Antibody Fv design against a Fusobacterium MoaD/ThiS family protein

The target was a MoaD/ThiS family protein from Fusobacterium: MKINVKYLTKVQKVLGKKKEEFEIEQETDIKSFIENYLLKKHRELKDVFFSNGSYNEEILIFLNDNQETIEGSAKLGEGDNLTFMVAISGG

The starting Fv, numbered sequentially along each chain, was: VH: QVQLVQSGAEVKKPGASVKVSCKASGYTFEDYLINWVRQAPGQGLEWMGWIYPDAELKNYAQKVQGRVTMTADTSTSTAYMDLRSLRSDDTAVYYCARLDHDRGIDGLDVWGQGTTVTVSS VL: DIVMTQTPLSLSVTPGQPASISCKSSQSVLSTNGINTLYWYLQKPGQPPQLLIYKASNRFSGVPDRFSGSGSGTDFTLKISRVEAEDVGIYYCMQNSRFTFTFGQGTKVEIK

The predicted pose of the binder on its target:
């Protein structure tokens, strides 16, 4: 399955790219995708996505046009668009 | 110079729609959120929502959810706010404002001049 | 939603005297990154709002040093050390929670 990922704001700045395609083997939730695909490929995003040992609350996630939470039950499938952005950049 | 220039005043009847434009200059339009904020006569500021032009992602305030559509045209560096099913309490000055997430401000740093929308029967 | 409450709602000041405006939030606006997401705006008569203070205490470019912001968490203050005629208008605090913005009711500042 192919997932289209977009990176905005601080996520895009840290990674140095605006978009990327991921191949996933099966339907997965957003948390599992972040842990098993995104952060595995892009270790530099770890400090963007984690704060004090937990997920950064300033991460905004959109699955297609719908805002989702990291702990939500939404599943990723073929052709889905997943967008990450940070609301507050660190000082 | 970073600048937002809005379309002119509108007079509408209840039940009509209005589309306000916000033309940006002096920066990379598609990389910054455009927020819409309105102010009824003698009242405070009310946030209506934002659009991220590059991805055309949107987030609307709950009070206007279902009646508002925010769009952007990156080729003309112009954002639009379309408000439908107008009521008399939609009479307000409508502002567009840029969010600066790039210089560590994370706030509304540049505002348009405002567009007066009057809804009267 | 986070409610922002300003006091006073109206303030009449003798020119050259100090002014102080309080803004209280219903929930902490201190982000997980340790940043107070609190902003101050001035709306002069007939003009759009303009940014004065960002992230509780930082003056925006071109803002005179007679303006200062302080506070953390839920309690914030804007101070004007010496009010001038050009400072008249309505002052708003604003919070930014995950790009969802809430304004205070505004504080109208007038010259006596």

All structures and binding changes here came from computed predictions of each variant's interface, not from measurements.

The first step swapped L to I at heavy position 57 and, on the light chain, I to L at 35, T to D at 37 and F to L at 99. On the target, heavy L57 had touched F62 and T83; light I35, I88 and G90; light T37, I88; and light F99, L60 and M85 through A87. The predicted effect on binding was strongly unfavorable, and the starting design stayed. The variant could not be placed reliably on the target, so no contacts explained the loss.

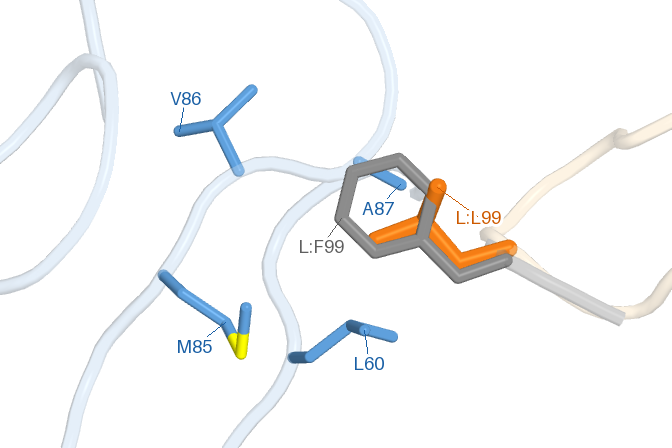
F to L at light 99, laid onto the starting pose near target L60, M85, V86 and A87 (old side chain gray, new orange, target blue). Dashes in these pictures mark polar contacts in a single prediction; the text counts only contacts that most of the models share.

Step 2 swapped D to G at heavy position 106, with light N to S at 33, R to K at 98 and F to Y at 99. The first three had hydrogen-bonded to target S89, the I88 backbone, and the E57 and I59 backbones respectively. The resulting complex was likely looser than with the starting design. Light S33 and Y99 found hydrogen bonds to target E58 and A87, but heavy G106 lost contact and light K98 only grazed the surface. The losses probably outweighed the gains.

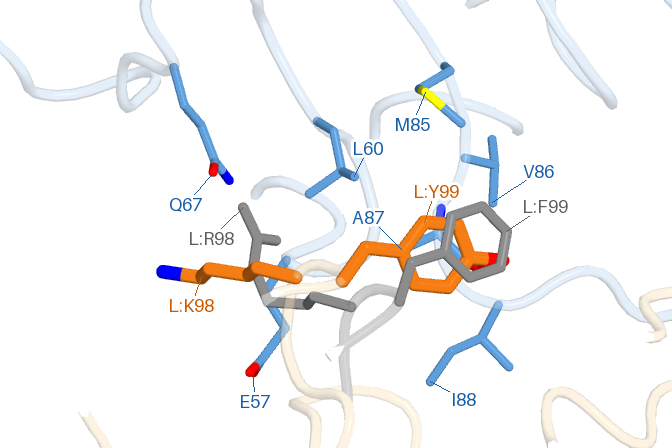
Light F to Y at 99 and R to K at 98, near target E57, L60, M85 and A87.

Step 3 swapped D to E at heavy position 102, which had paired with target K13, alongside light N to S at 33, T to I at 37 and R to G at 98. Together they seemed to leave predicted affinity lower. Heavy E102 kept the salt bridge and light G98 bonded to the target I88 backbone, but the arginine's bonds disappeared, as did those from heavy D106 to target S89. Either loss could have contributed.

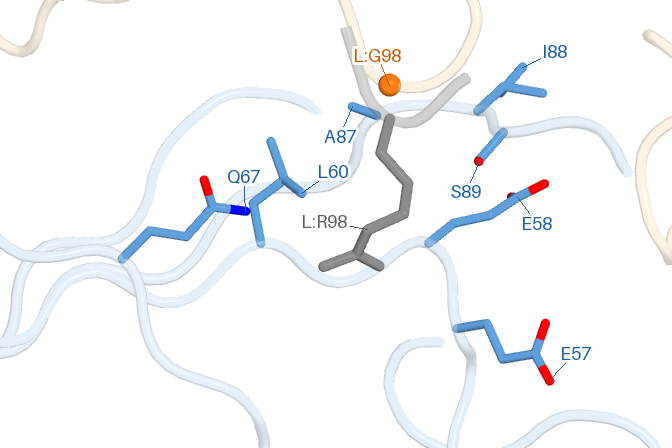
R to G at light 98, near target E57, L60 and I88.

Step 4 combined D to E at heavy position 102 with light T to S at 32, S to R at 97 and F to L at 99. Light T32 had rested against target E57, while light S97 had no lasting contact. The predicted effect was favorable, and this became the best design so far. Light R97 formed salt bridges with target E57 and E58, light S32 hydrogen-bonded to E58, and light L99 still covered target L60, M85 and A87. A positive charge beside two glutamates plausibly helped, though this step did not isolate it.

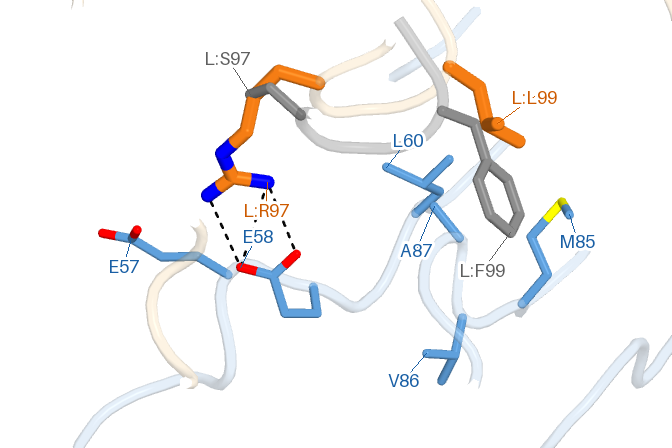
Light F to L at 99 and S to R at 97, near target E57, E58, L60 and A87.

Step 5 swapped L to Y at heavy position 99, a CDR-H3 residue with no consistent target contact. The complex was likely no different in strength from that of the best design so far. The tyrosine hydrogen-bonded to the target A87 backbone, perhaps only replacing a bond to water, and was not kept.

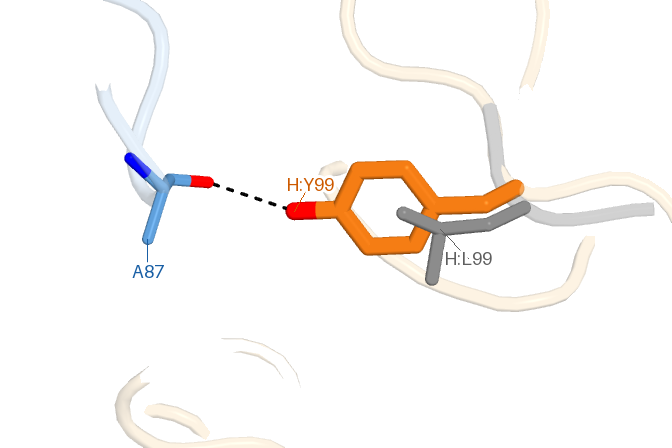
L to Y at heavy 99, near target A87.

Step 6 swapped N to S at light position 33 in CDR-L1, which by then only brushed target E58. This seemed to leave predicted affinity where it was. Serine made no lasting contact, suggesting that the position contributed little, and asparagine stayed.

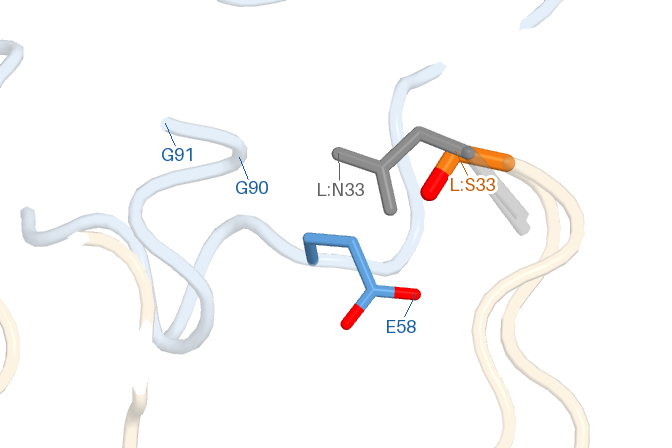
N to S at light 33, near target E58, G90 and G91.

Step 7 swapped S to L at light position 31, another CDR-L1 residue that had just reached target E58. The prediction was favorable, and the swap joined the best design so far. Leucine lay against target E57, E58 and I88, and neighboring light S32 gained hydrogen bonds to target S51, N52 and E57, although the heavy chain lost bonds elsewhere. The larger side chain probably filled space between the isoleucine and the carbon portions of the glutamates.

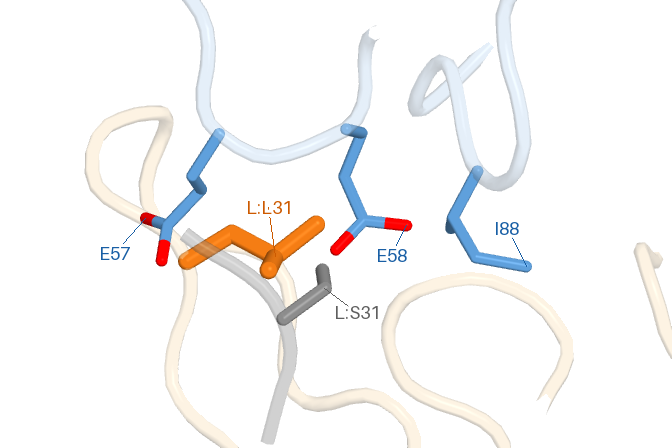
S to L at light 31, near target E57, E58 and I88.

Step 8 swapped R to V at light position 98 in CDR-L3. The arginine had bonded to the backbones of target E57 and I59, leaned on L60, and bonded to E58 through its own backbone. The complex was likely much looser than with the best design so far. Valine kept only the L60 contact, and light L31 and S32 also lost contacts, suggesting that the arginine anchored both loops.

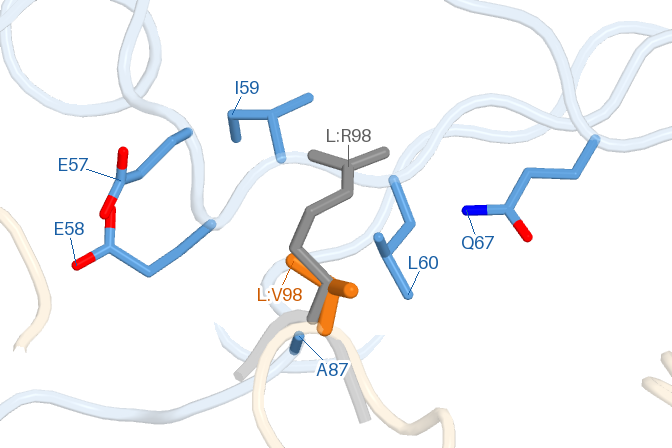
R to V at light 98, near target E57 through L60.

Step 9 swapped R to G at heavy position 103, which had no stable partner on the target. Predicted affinity appeared unchanged, and the swap was dropped. Glycine made no contact either, consistent with a CDR-H3 position outside the interface.

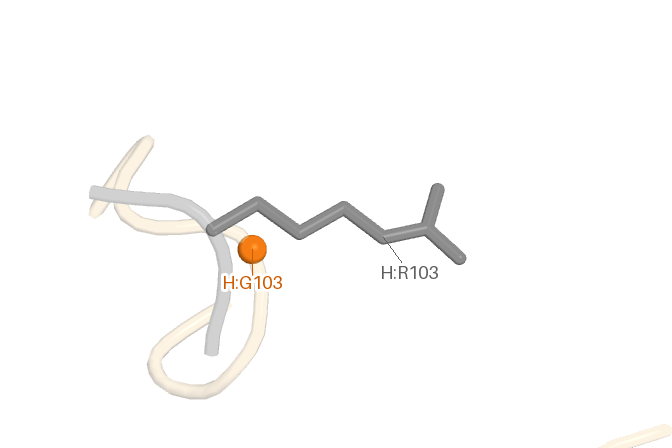
R to G at heavy 103, with no target residue close enough to draw.

Step 10 swapped R to T at light position 97, where arginine had held a salt bridge with target E57. The computed effect was unfavorable. Threonine only skimmed target E58, and light S32 lost its bond to target S51. This single swap supported a role for a long, positive side chain here.

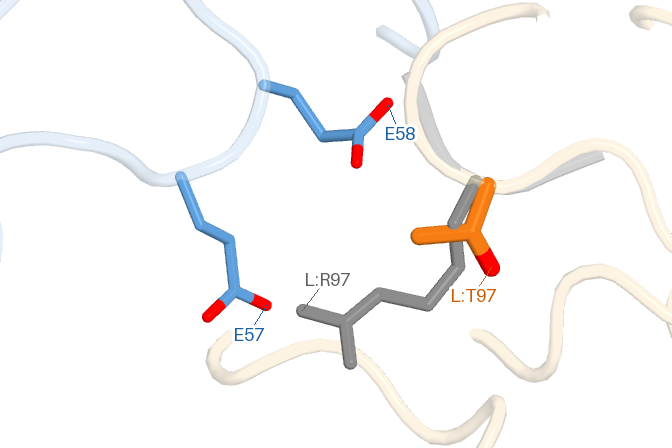
R to T at light 97, near target E57 and E58.

Step 11 swapped A to I at heavy position 55 in CDR-H2, which had touched target L8. The complex was likely about as tight as before, so alanine stayed. Isoleucine also reached target K6, while heavy E102 lost its salt bridge to target K13. Extra bulk here apparently offered no net gain.

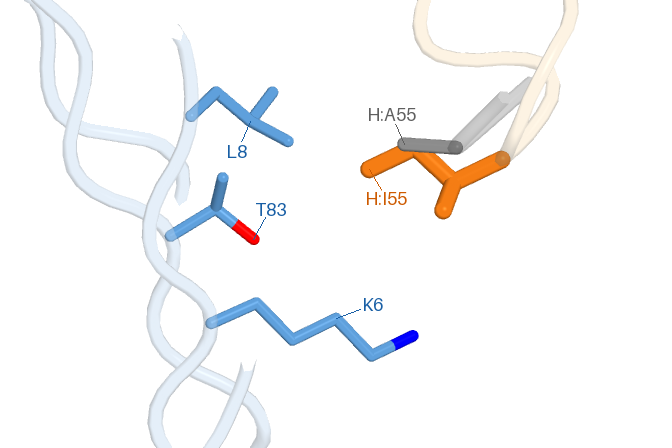
A to I at heavy 55, near target K6, L8 and T83.

Step 12 swapped R to G at light position 98, removing the side chain that had engaged target E57, I59 and L60. This seemed to leave predicted affinity lower. Glycine retained only the backbone bond to target E58. Valine had lost that bond, which might explain why glycine cost less.

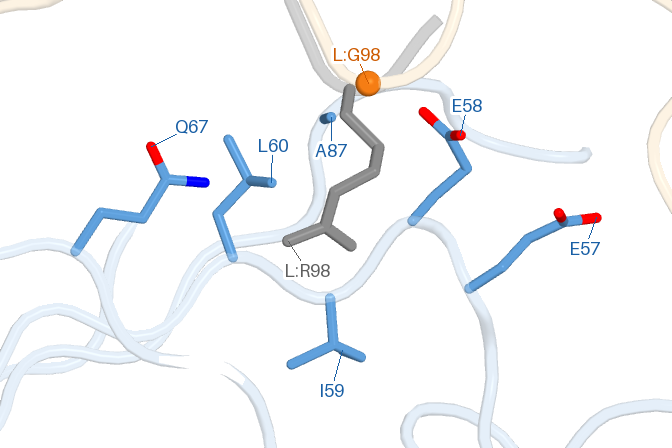
R to G at light 98, near target E57 through L60.

Step 13 swapped light L to S at position 31, N to S at 33, R to S at 97 and L to F at 99. On the target, light L31 had touched E57, E58 and I88, light N33 had grazed S89 and G90, light R97 had paired with E57, and light L99 had covered L60 and A87. The prediction was strongly unfavorable. The serines made little or no contact, and phenylalanine sat on target M85 and A87. Giving up the packing at 31 and the salt bridge at 97 was a likely cause, in line with steps 7 and 10.

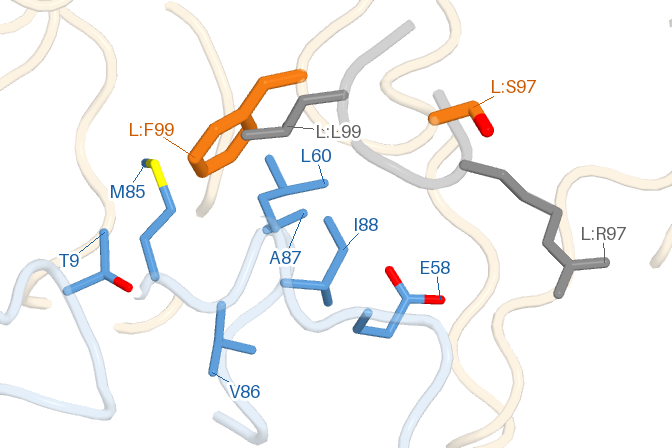
Light L to F at 99 and R to S at 97, near target E58, L60, M85 and A87.

Step 14 swapped F to Y at light position 101, a CDR-L3 residue without regular target contact. The complex was likely neither tighter nor looser, and phenylalanine stayed. The added hydroxyl found no target partner, and light L99 slipped off target L60 at no evident cost.

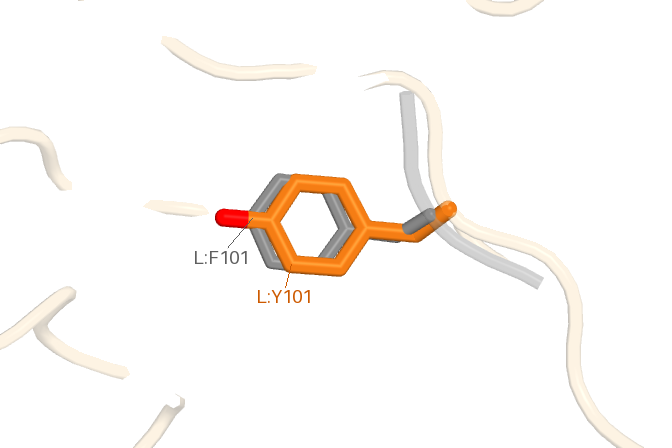
F to Y at light 101, with no target residue close enough to draw.

Step 15 swapped light V to I at position 29, T to I at 37, R to T at 97 and R to G at 98. Light V29 had made no persistent contact, light T37 had touched target I88, and the arginines had held target E57 through L60. The combination seemed to leave predicted affinity far lower. The isoleucines changed little in the contacts, while light T97 and G98 reached only target E58. Both arginine swaps had hurt alone, and their costs probably added up.

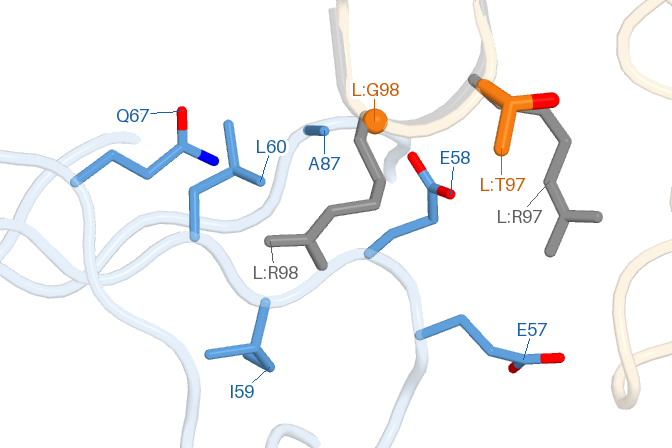
Light R to G at 98 and R to T at 97, near target E57 through L60.

Step 16 swapped Y to I at heavy position 32 in CDR-H1, where tyrosine had no sustained target contact. The predicted effect was favorable, making this the best design so far. Isoleucine did not engage the target either, and heavy E102 lost its salt bridge to target K13, so the contacts did not explain the gain.

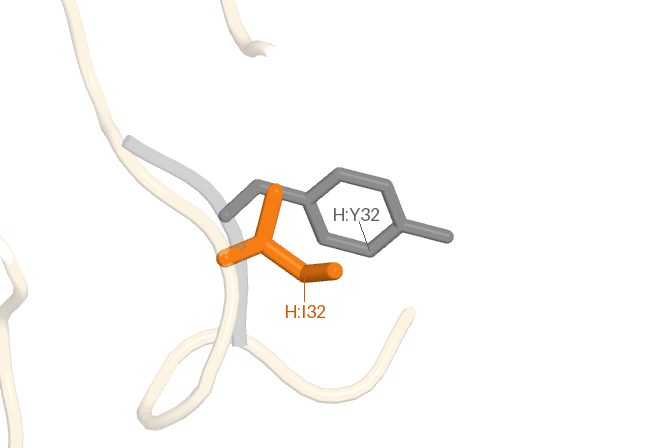
Y to I at heavy 32, with no target residue close enough to draw.

Step 17 swapped R to V at light position 98 in this new background, where arginine still held target E57 through L60. The complex was likely much looser. Valine again touched only L60, and new bonds from light N33 to target E58 and light K55 to target S89 apparently could not compensate.

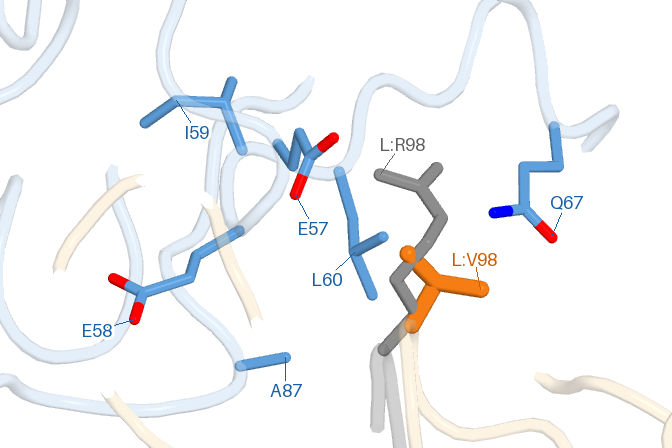
R to V at light 98, near target E57 through L60.

Step 18 swapped R to I at light position 98, starting from the same contacts. This seemed to leave predicted affinity far lower. Isoleucine touched target L60 and made a backbone bond to target Q67, but lost the bonds to E57, E58 and I59, while light L31 came off both glutamates. As with valine, nonpolar packing seemed a poor substitute for those bonds.

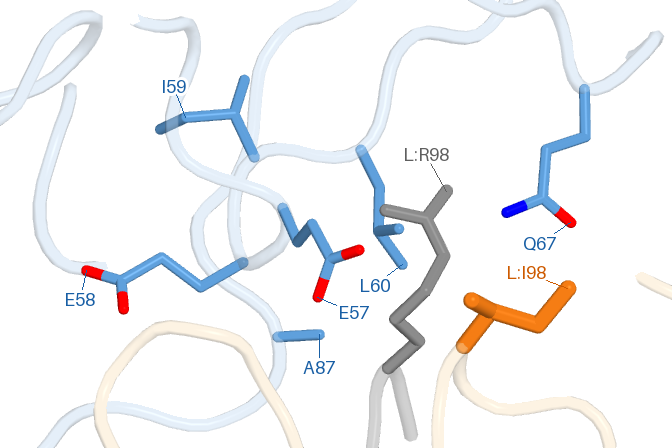
R to I at light 98, near target E57 through L60 and Q67.

The best design overall came from step 16 and was predicted to bind far better than the start. It carried heavy I32 and E102 with light L31, S32, R97 and L99: VH: QVQLVQSGAEVKKPGASVKVSCKASGYTFEDILINWVRQAPGQGLEWMGWIYPDAELKNYAQKVQGRVTMTADTSTSTAYMDLRSLRSDDTAVYYCARLDHERGIDGLDVWGQGTTVTVSS VL: DIVMTQTPLSLSVTPGQPASISCKSSQSVLLSNGINTLYWYLQKPGQPPQLLIYKASNRFSGVPDRFSGSGSGTDFTLKISRVEAEDVGIYYCMQNRRLTFTFGQGTKVEIK

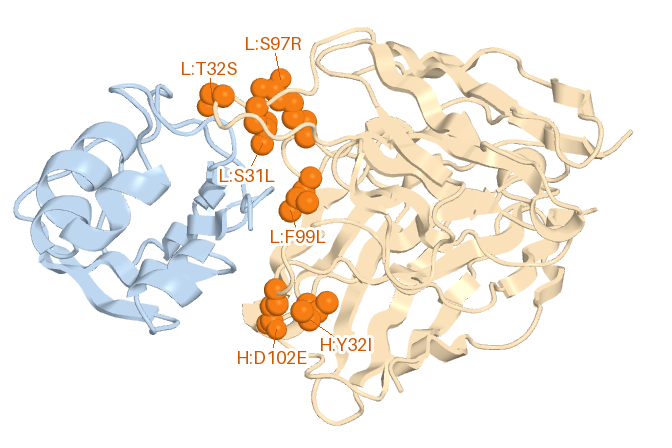
The final complex, with the target pale blue, the binder pale orange and side chains changed from the start as orange spheres.

The predictions favored a firm light-chain hold on target E57 through L60: arginine at 98 to bond to the backbone, arginine at 97 to pair with E57, and leucine at 31 to pack across the glutamates and I88. Light S32, light L99 and heavy E102 were compatible with this but never tested alone, and heavy I32 was favored for unclear reasons. Supporting contacts came from heavy W50, Y52 and L57 on the target's nonpolar L8, F62 and M85, from acidic heavy D31 and D54 at target K18, and from heavy D106 at target I88 and S89.

The predictions argued against replacing either light arginine with a short or uncharged side chain, above all valine or isoleucine at 98. They showed no benefit from the single swaps tried at heavy 55, 99 and 103 or light 33 and 101, even where a contact was added.